# Reading an Interface Residue by Residue: A Minibinder Against Dihydroneopterin Aldolase

At the centre of this site lies a methionine, a long, flexible, greasy side chain on a target helix. Around it are more helix surface, rich in lysine, and a short strand containing a proline. The target is dihydroneopterin aldolase from a Thermoplasmatota archaeon, and the binder is a 75-residue helical minibinder. Every structure and every effect on binding here is a computational judgement, drawn from how a structure prediction model rated the interface; nothing was measured.

Target sequence: MEKKKTESDKTSKKMKEGEKYFDCTDKERISFELGIKLGALFHQFIGTPVSSKNLKMLEDSIEKTTESQAFVKSAEVKINAPRSVEENEVGPFRYTTLTEEMIEAEVVVRYKNLKAVGKMEYIDEMSYPLMYIESIEKI

Starting binder sequence: SLEDAAELQAAADAGDVPTQTEIVGKFAAESKHIKEVFDKYLELRSSPDGDPQEAMMVLDIARRMSIGIEYIKFH

Computed backbone of the complex, before any changes:
Amino acid sequence: MEKKKTESDKTSKKMKEGEKYFDCTDKERISFELGIKLGALFHQFIGTPVSSKNLKMLEDSIEKTTESQAFVKSAEVKINAPRSVEENEVGPFRYTTLTEEMIEAEVVVRYKNLKAVGKMEYIDEMSYPLMYIESIEKI
Amino acid sequence: SLEDAAELQAAADAGDVPTQTEIVGKFAAESKHIKEVFDKYLELRSSPDGDPQEAMMVLDIARRMSIGIEYIKFH
Repeated sequence: MEKKKTESDKTSKKMKEGEKYFDCTDKERISFELGIKLGALFHQFIGTPVSSKNLKMLEDSIEKTTESQAFVKSAEVKINAPRSVEENEVGPFRYTTLTEEMIEAEVVVRYKNLKAVGKMEYIDEMSYPLMYIESIEKI
Repeated sequence: SLEDAAELQAAADAGDVPTQTEIVGKFAAESKHIKEVFDKYLELRSSPDGDPQEAMMVLDIARRMSIGIEYIKFH
């Protein structure tokens, strides 16, 4: 018997116990959950060293970590590393640190009969890294 | 466990690579995705051609995955 089964059972029990604490609509709930997932992605990985050698692994790792979170259906992450990372593969400056302006992300969350899509991206005309709800739909 | 995640963070703060490796290994036994990253770390560390700096960066990713996934269990 895989350990995954036992962990899923424990997580499901905690989620059921926690439902009584939410005094909100389903749309409010899914919006909250999406916000937490985008924020967790930001908080957990910003500051990670980025190099040409680990870029794909880092993208995959953020995706997998995010997809392990409750209600998450999928996560897609693209890291736009600056050209200097590739040019600095030799010597003490061959990596940079992950910043919010480097991340493009799409997170899809499902709660009951709702699906929400959230985005994280740097908006050039705003000069600002924006996290936002792109859509919420019935499914 | 949350205790393991806290110990992992403390080991990272202290630069205690052996302890980090031990604890990340515990998380890797519970998660296929962490195991894939941790195995890459072990490969880089044991290879004569392995870049020690890259190895440490990969271990850092595995640590962040371990801590991040652990928070999910209690969300």

The methionine is the target's M57. In the starting model, the binder's V37 and K40 (helix 3) and V58 and I61 (helix 4) all lay against it. Further along helix 4, the binder's R64 reached the target's Q44, F45 and T48, while I69 and I72 met T65 and Q69. In the tail, K73 paired with the target's E7. Each round below tested a swap on the best design so far, the current lead.

## Round 1: R64N

Next to the starting design, the R64N variant was predicted to bind the target worse, so the start remained the current lead. R64, on helix 4, had hydrogen-bonded to T48 and to the backbone of Q44 while packing against F45 and T48. The model could not place N64 with confidence. Asparagine is shorter and uncharged, and probably could not replace what arginine had supplied.

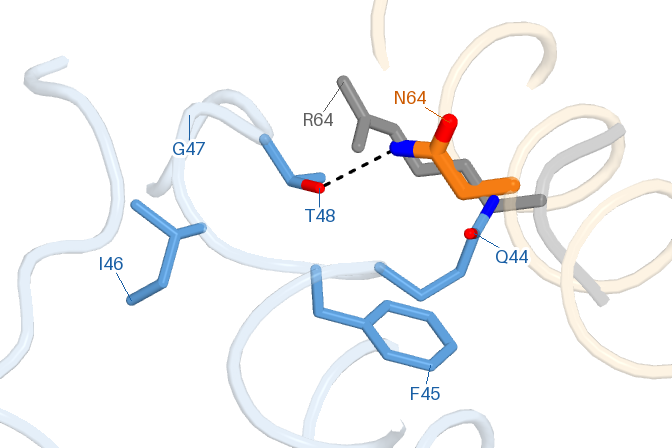
Close-up of R64N, with the old side chain in gray, the new one in orange, and the target's Q44, F45, I46, G47 and T48 in blue. In every panel, a dashed line is a polar contact in that particular model; only those that persist from model to model count as bonds in the text.

## Round 2: I69Y

Under I69Y, also on helix 4, the predicted affinity of the binder did not move, and the start was kept. I69 had packed on the target's T65; Y69 made only glancing contact with E7 and Q69. Elsewhere, the binder's F74 now met K14, while its E30 lost K3. The larger aromatic ring apparently found no better surface than isoleucine had.

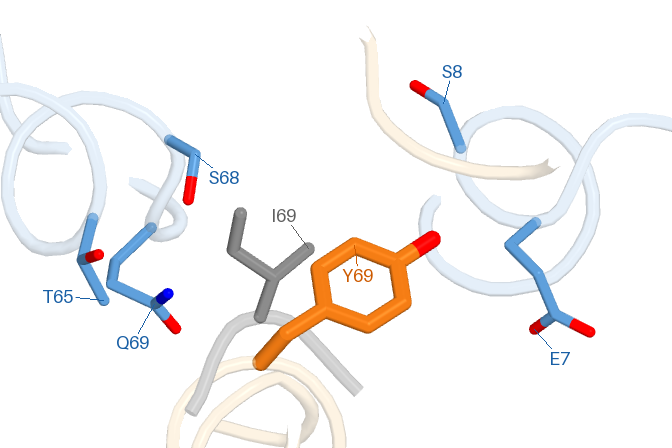
Close-up of I69Y beside the target's E7, S8, T65, S68 and Q69.

## Round 3: I72Y

Introducing I72Y near the end of helix 4 raised the binder's predicted affinity for the target, and this variant became the current lead. I72 had touched only Q69 of the target; Y72 spread across I36, A40, Q44 and Q69. Tyrosine's greater size is the likely reason. F74 also gained contacts with T11 and K14, and E30 again lost K3, though similar shifts had accompanied the unchanged result of the previous round.

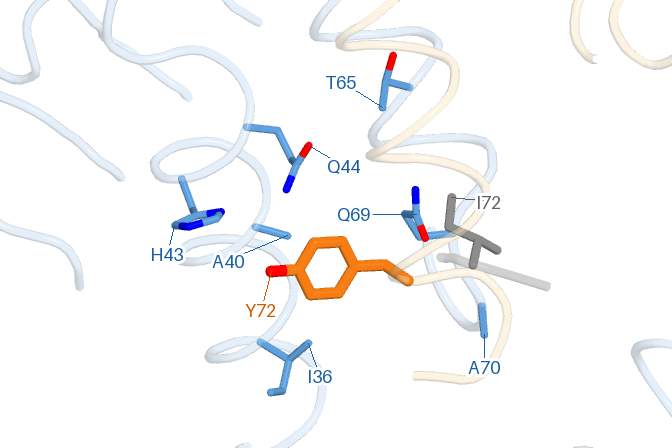
Close-up of I72Y beside the target's I36, A40, H43, Q44, T65, Q69 and A70.

## Round 4: R64N on the new background

Carrying R64N, now alongside Y72, the binder formed a predicted interaction with the target that was weaker than that of the current lead, which stayed in place. In that lead, the R64 side chain hydrogen-bonded to the backbone of Q44 and I46 as well as to T48. N64 kept T48 and F45 but lost both backbone partners. The binder's own M57 gained S51 and Y95 of the target, evidently not enough to compensate for the shorter side chain.

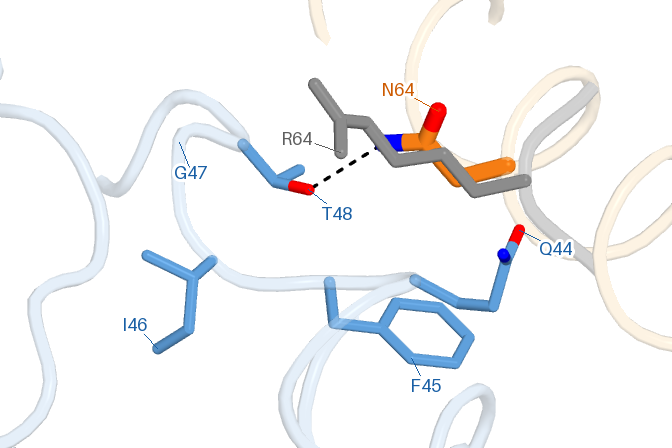
Close-up of R64N on the I72Y background, beside the target's Q44, F45, I46, G47 and T48.

## Round 5: Q53E

The swap Q53E, at a helix 4 position, had a predicted effect that was neutral for binding, and the current lead was unchanged. Q53 had packed on the target's Y95, whereas E53 formed a salt bridge with R94. Glutamate's negative charge suits an arginine, but the new attraction may simply have offset the lost packing.

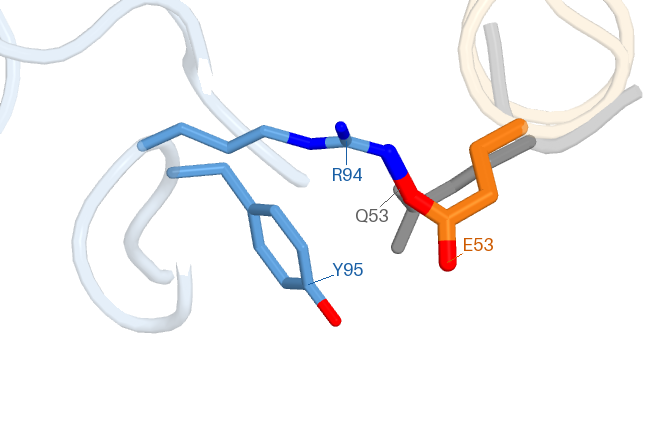
Close-up of Q53E beside the target's R94 and Y95.

## Round 6: Y72M

Once Y72M was made, the predicted interaction with the target was preserved as in the current lead, and Y72 was retained. Of the tyrosine's four neighbours, I36, A40, Q44 and Q69, methionine kept only A40. A smaller set of contacts therefore did not mean a worse prediction. Methionine is long and nonpolar, which may be enough here without an aromatic ring.

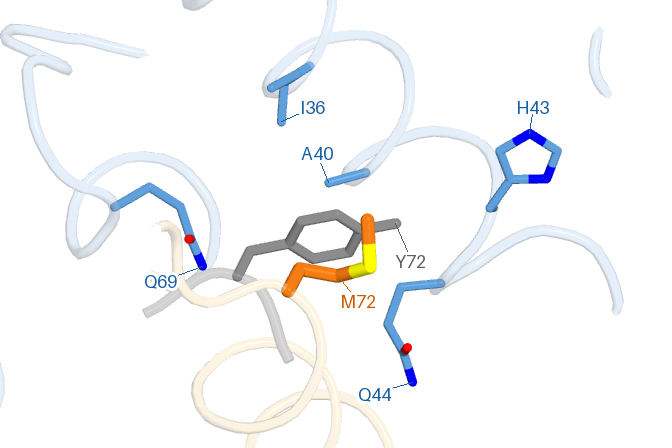
Close-up of Y72M beside the target's I36, A40, H43, Q44 and Q69.

## Round 7: K40R

Next to the current lead, the K40R variant was predicted to bind the target equally well, so K40 stayed. On helix 3, both side chains lay against the target's M57. Both are also long and positively charged, which plausibly explains why the exchange made no difference.

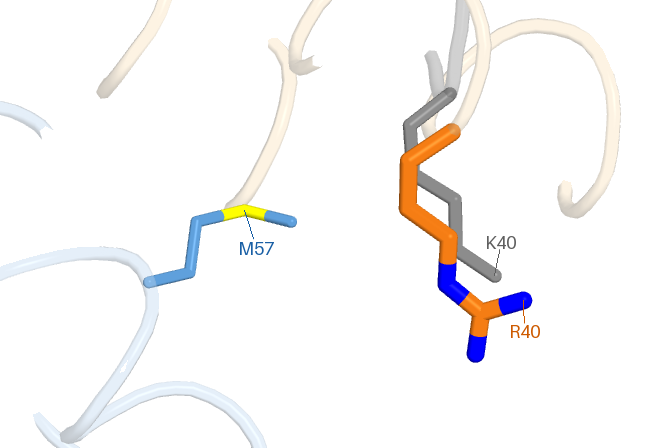
Close-up of K40R beside the target's M57.

## Round 8: H75W

Under H75W, at the last residue of the binder's tail, predicted affinity did not move, and the lead was kept. Histidine and tryptophan alike packed on the target's I36, and in both cases the binder's backbone hydrogen-bonded to K37. Extra aromatic bulk seems to have brought no new partner.

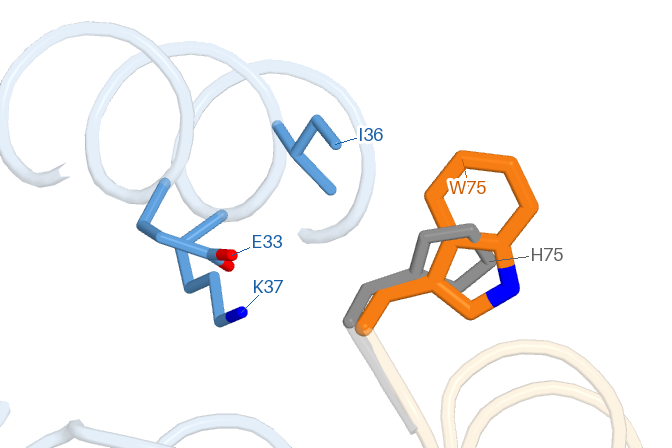
Close-up of H75W beside the target's E33, I36 and K37.

## Round 9: R64H

Introducing R64H into helix 4 lowered the binder's predicted affinity for the target, so R64 remained. H64 retained F45, T48 and the backbone of Q44, but lost the hydrogen bond to the backbone of I46. The binder's E54 gained a salt bridge with K53 of the target. Even so, histidine's shorter reach appears to be a poor substitute for arginine's.

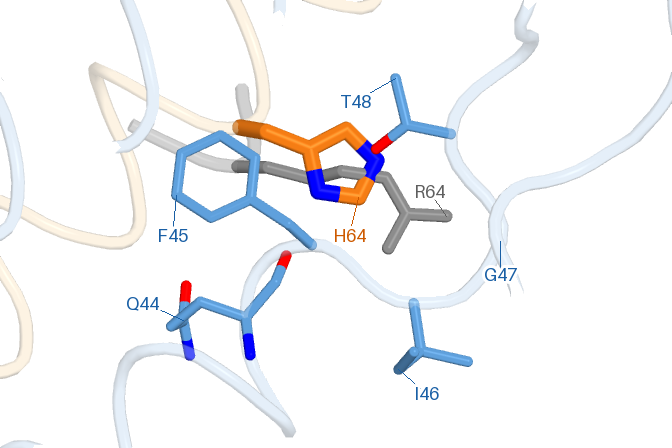
Close-up of R64H beside the target's Q44, F45, I46, G47 and T48.

## Round 10: H75Q

Carrying H75Q, the binder formed a predicted interaction with the target that was stronger than that of the current lead, and it took over that role. The listed contacts do not explain why: Q75, like H75, packed on I36 and offered a backbone hydrogen bond to K37.

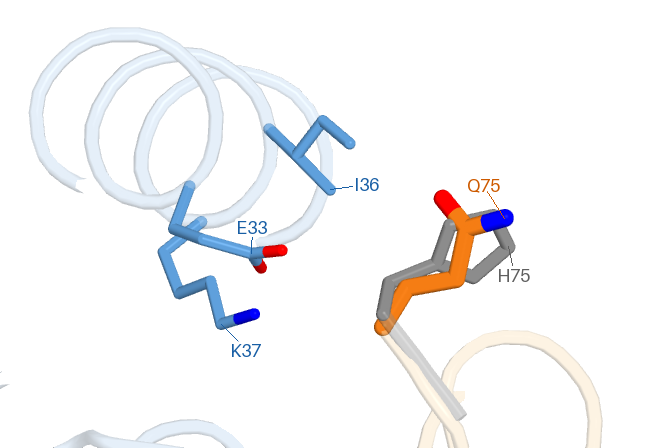
Close-up of H75Q beside the target's E33, I36 and K37.

## Round 11: G68A

The swap G68A, on helix 4, had a predicted effect favorable for binding and was carried forward. G68 had only grazed the target's Q44 and Q69, while A68 packed on Q44. The added methyl group probably filled a little space that glycine, with no side chain, had left open. The binder's M57 also gained contact with S51.

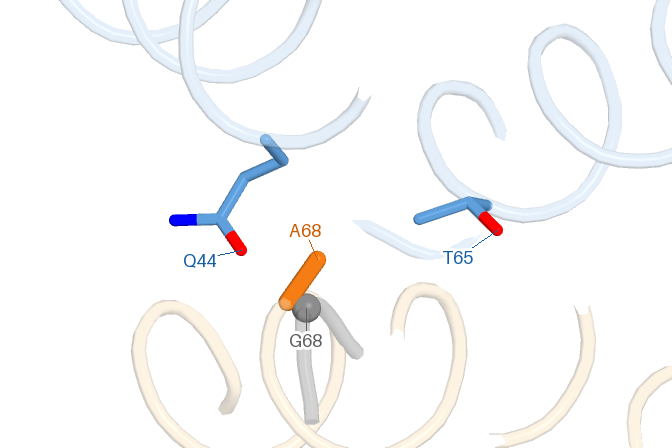
Close-up of G68A beside the target's Q44 and T65.

## Round 12: D51V

Once D51V was made in a binder loop, the predicted interaction with the target was preserved as in the current lead, and D51 was kept. The aspartate had formed a salt bridge with K53 and packed on F93; the valine held no steady contact. The binder's M57 picked up F93 instead. The lost charge pairing was apparently either weak or compensated.

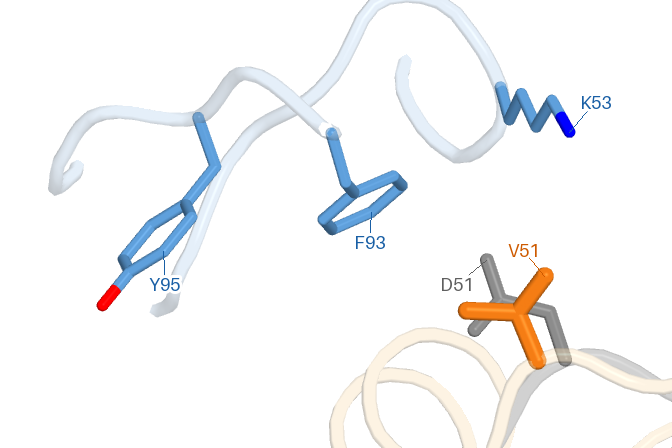
Close-up of D51V beside the target's K53, F93 and Y95.

## Round 13: S31D/D60N

Next to the current lead, the S31D/D60N variant was predicted to bind the target better, and both swaps were carried forward. Residue 31, in a loop, had no steady target contact before or after. Residue 60, on helix 4, went from grazing T48 and P49 to packing on P49. Losing a negative charge may have eased that approach, but the swaps were made together, so neither can be credited alone.

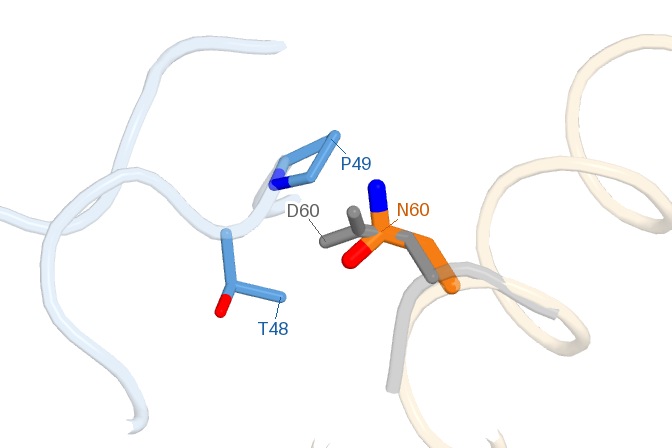
Close-up of D60N, one of the two swaps in S31D/D60N, beside the target's T48 and P49.

## Round 14: Q53E/Q75V

Under Q53E/Q75V, the binder's predicted affinity moved downward, and the lead stayed as it was. E53 again exchanged Y95 for a salt bridge with R94, and V75 kept the same contacts with I36 and K37 as Q75. Q53E had been neutral on an earlier background, which casts some suspicion on the valine, a nonpolar side chain replacing a polar one. The pair was not separated, however, so the cause remains open.

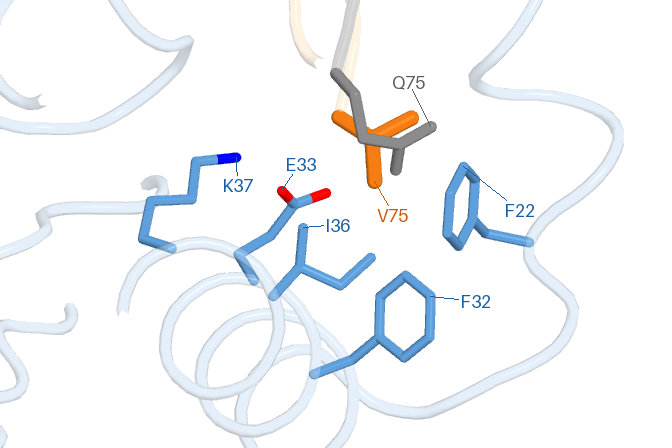
Close-up of Q75V, one of the two swaps in Q53E/Q75V, beside the target's F22, F32, E33, I36 and K37.

## Round 15: R64N on the latest background

Introducing R64N into this further-changed binder lowered its predicted affinity for the target, and R64 was kept. As before, N64 held on to F45 and T48 but lost the backbone of Q44 and I46. The inference is also unchanged: asparagine is too short to do arginine's work.

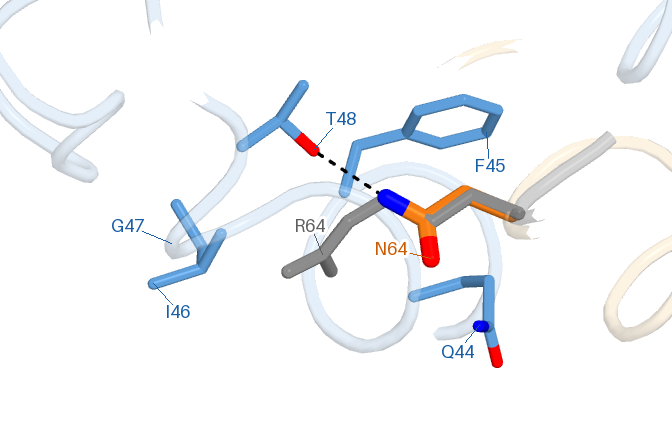
Close-up of R64N on the latest background, beside the target's Q44, F45, I46, G47 and T48.

## Round 16: H33Q

Carrying H33Q, on helix 3, the binder formed a predicted interaction with the target that was weaker than that of the current lead, so H33 stayed. Both side chains packed on the target's K64, and the contacts offer no explanation for the difference.

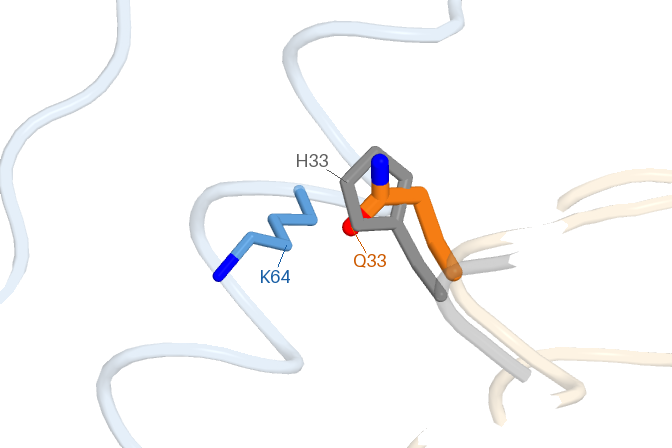
Close-up of H33Q beside the target's K64.

## The final design

The best design overall was the one from the S31D/D60N round, which also carries I72Y, H75Q and G68A. It was predicted to bind far better than the start, through an interface the model placed with confidence.

Final binder sequence: SLEDAAELQAAADAGDVPTQTEIVGKFAAEDKHIKEVFDKYLELRSSPDGDPQEAMMVLNIARRMSIAIEYYKFQ

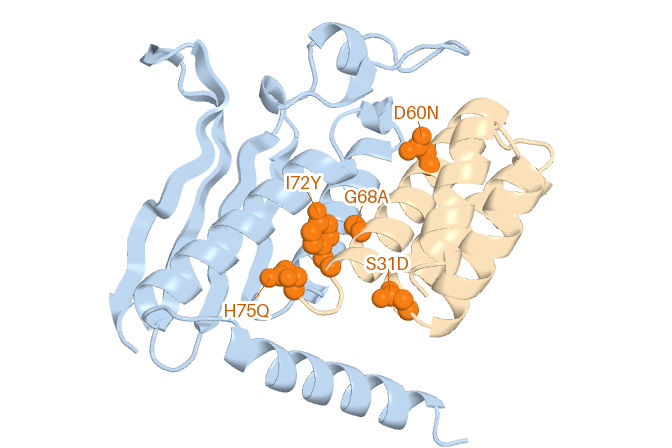
The whole final complex, with the target in pale blue, the binder in pale orange, and side chains that differ from the start shown as orange spheres.

## What this target wants from a binder

The clearest preference in these predictions is for arginine at position 64. It serves the target's F45 and T48 and the backbone of Q44 and I46, and every shorter replacement, asparagine on three backgrounds and histidine on one, was predicted to be worse.

Position 72 favors a long side chain that can lie against the helix around A40. Tyrosine improved on isoleucine, and methionine matched tyrosine, so an aromatic ring looks optional. At position 68, beside Q44, alanine was favored over glycine. Around the target's M57, the final model places the binder's V37, V58 and I61, a sensible nonpolar match although none of the three was varied. K40 lies there too, and arginine served equally well.

Other positions call for more caution. Glutamine was favored at 75 but not at 33, where histidine did better, and the contacts explain neither result. Asparagine at 60 may suit P49, but it was tested only together with S31D. Positions 51, 53 and 69 tolerated their single swaps without gain, so a new salt bridge or a bigger ring is not automatically an improvement.

What the predictions advise against is shortening R64, replacing H33 with glutamine, and, more tentatively, putting valine at 75 together with glutamate at 53. They also caution against judging a swap by its number of contacts alone.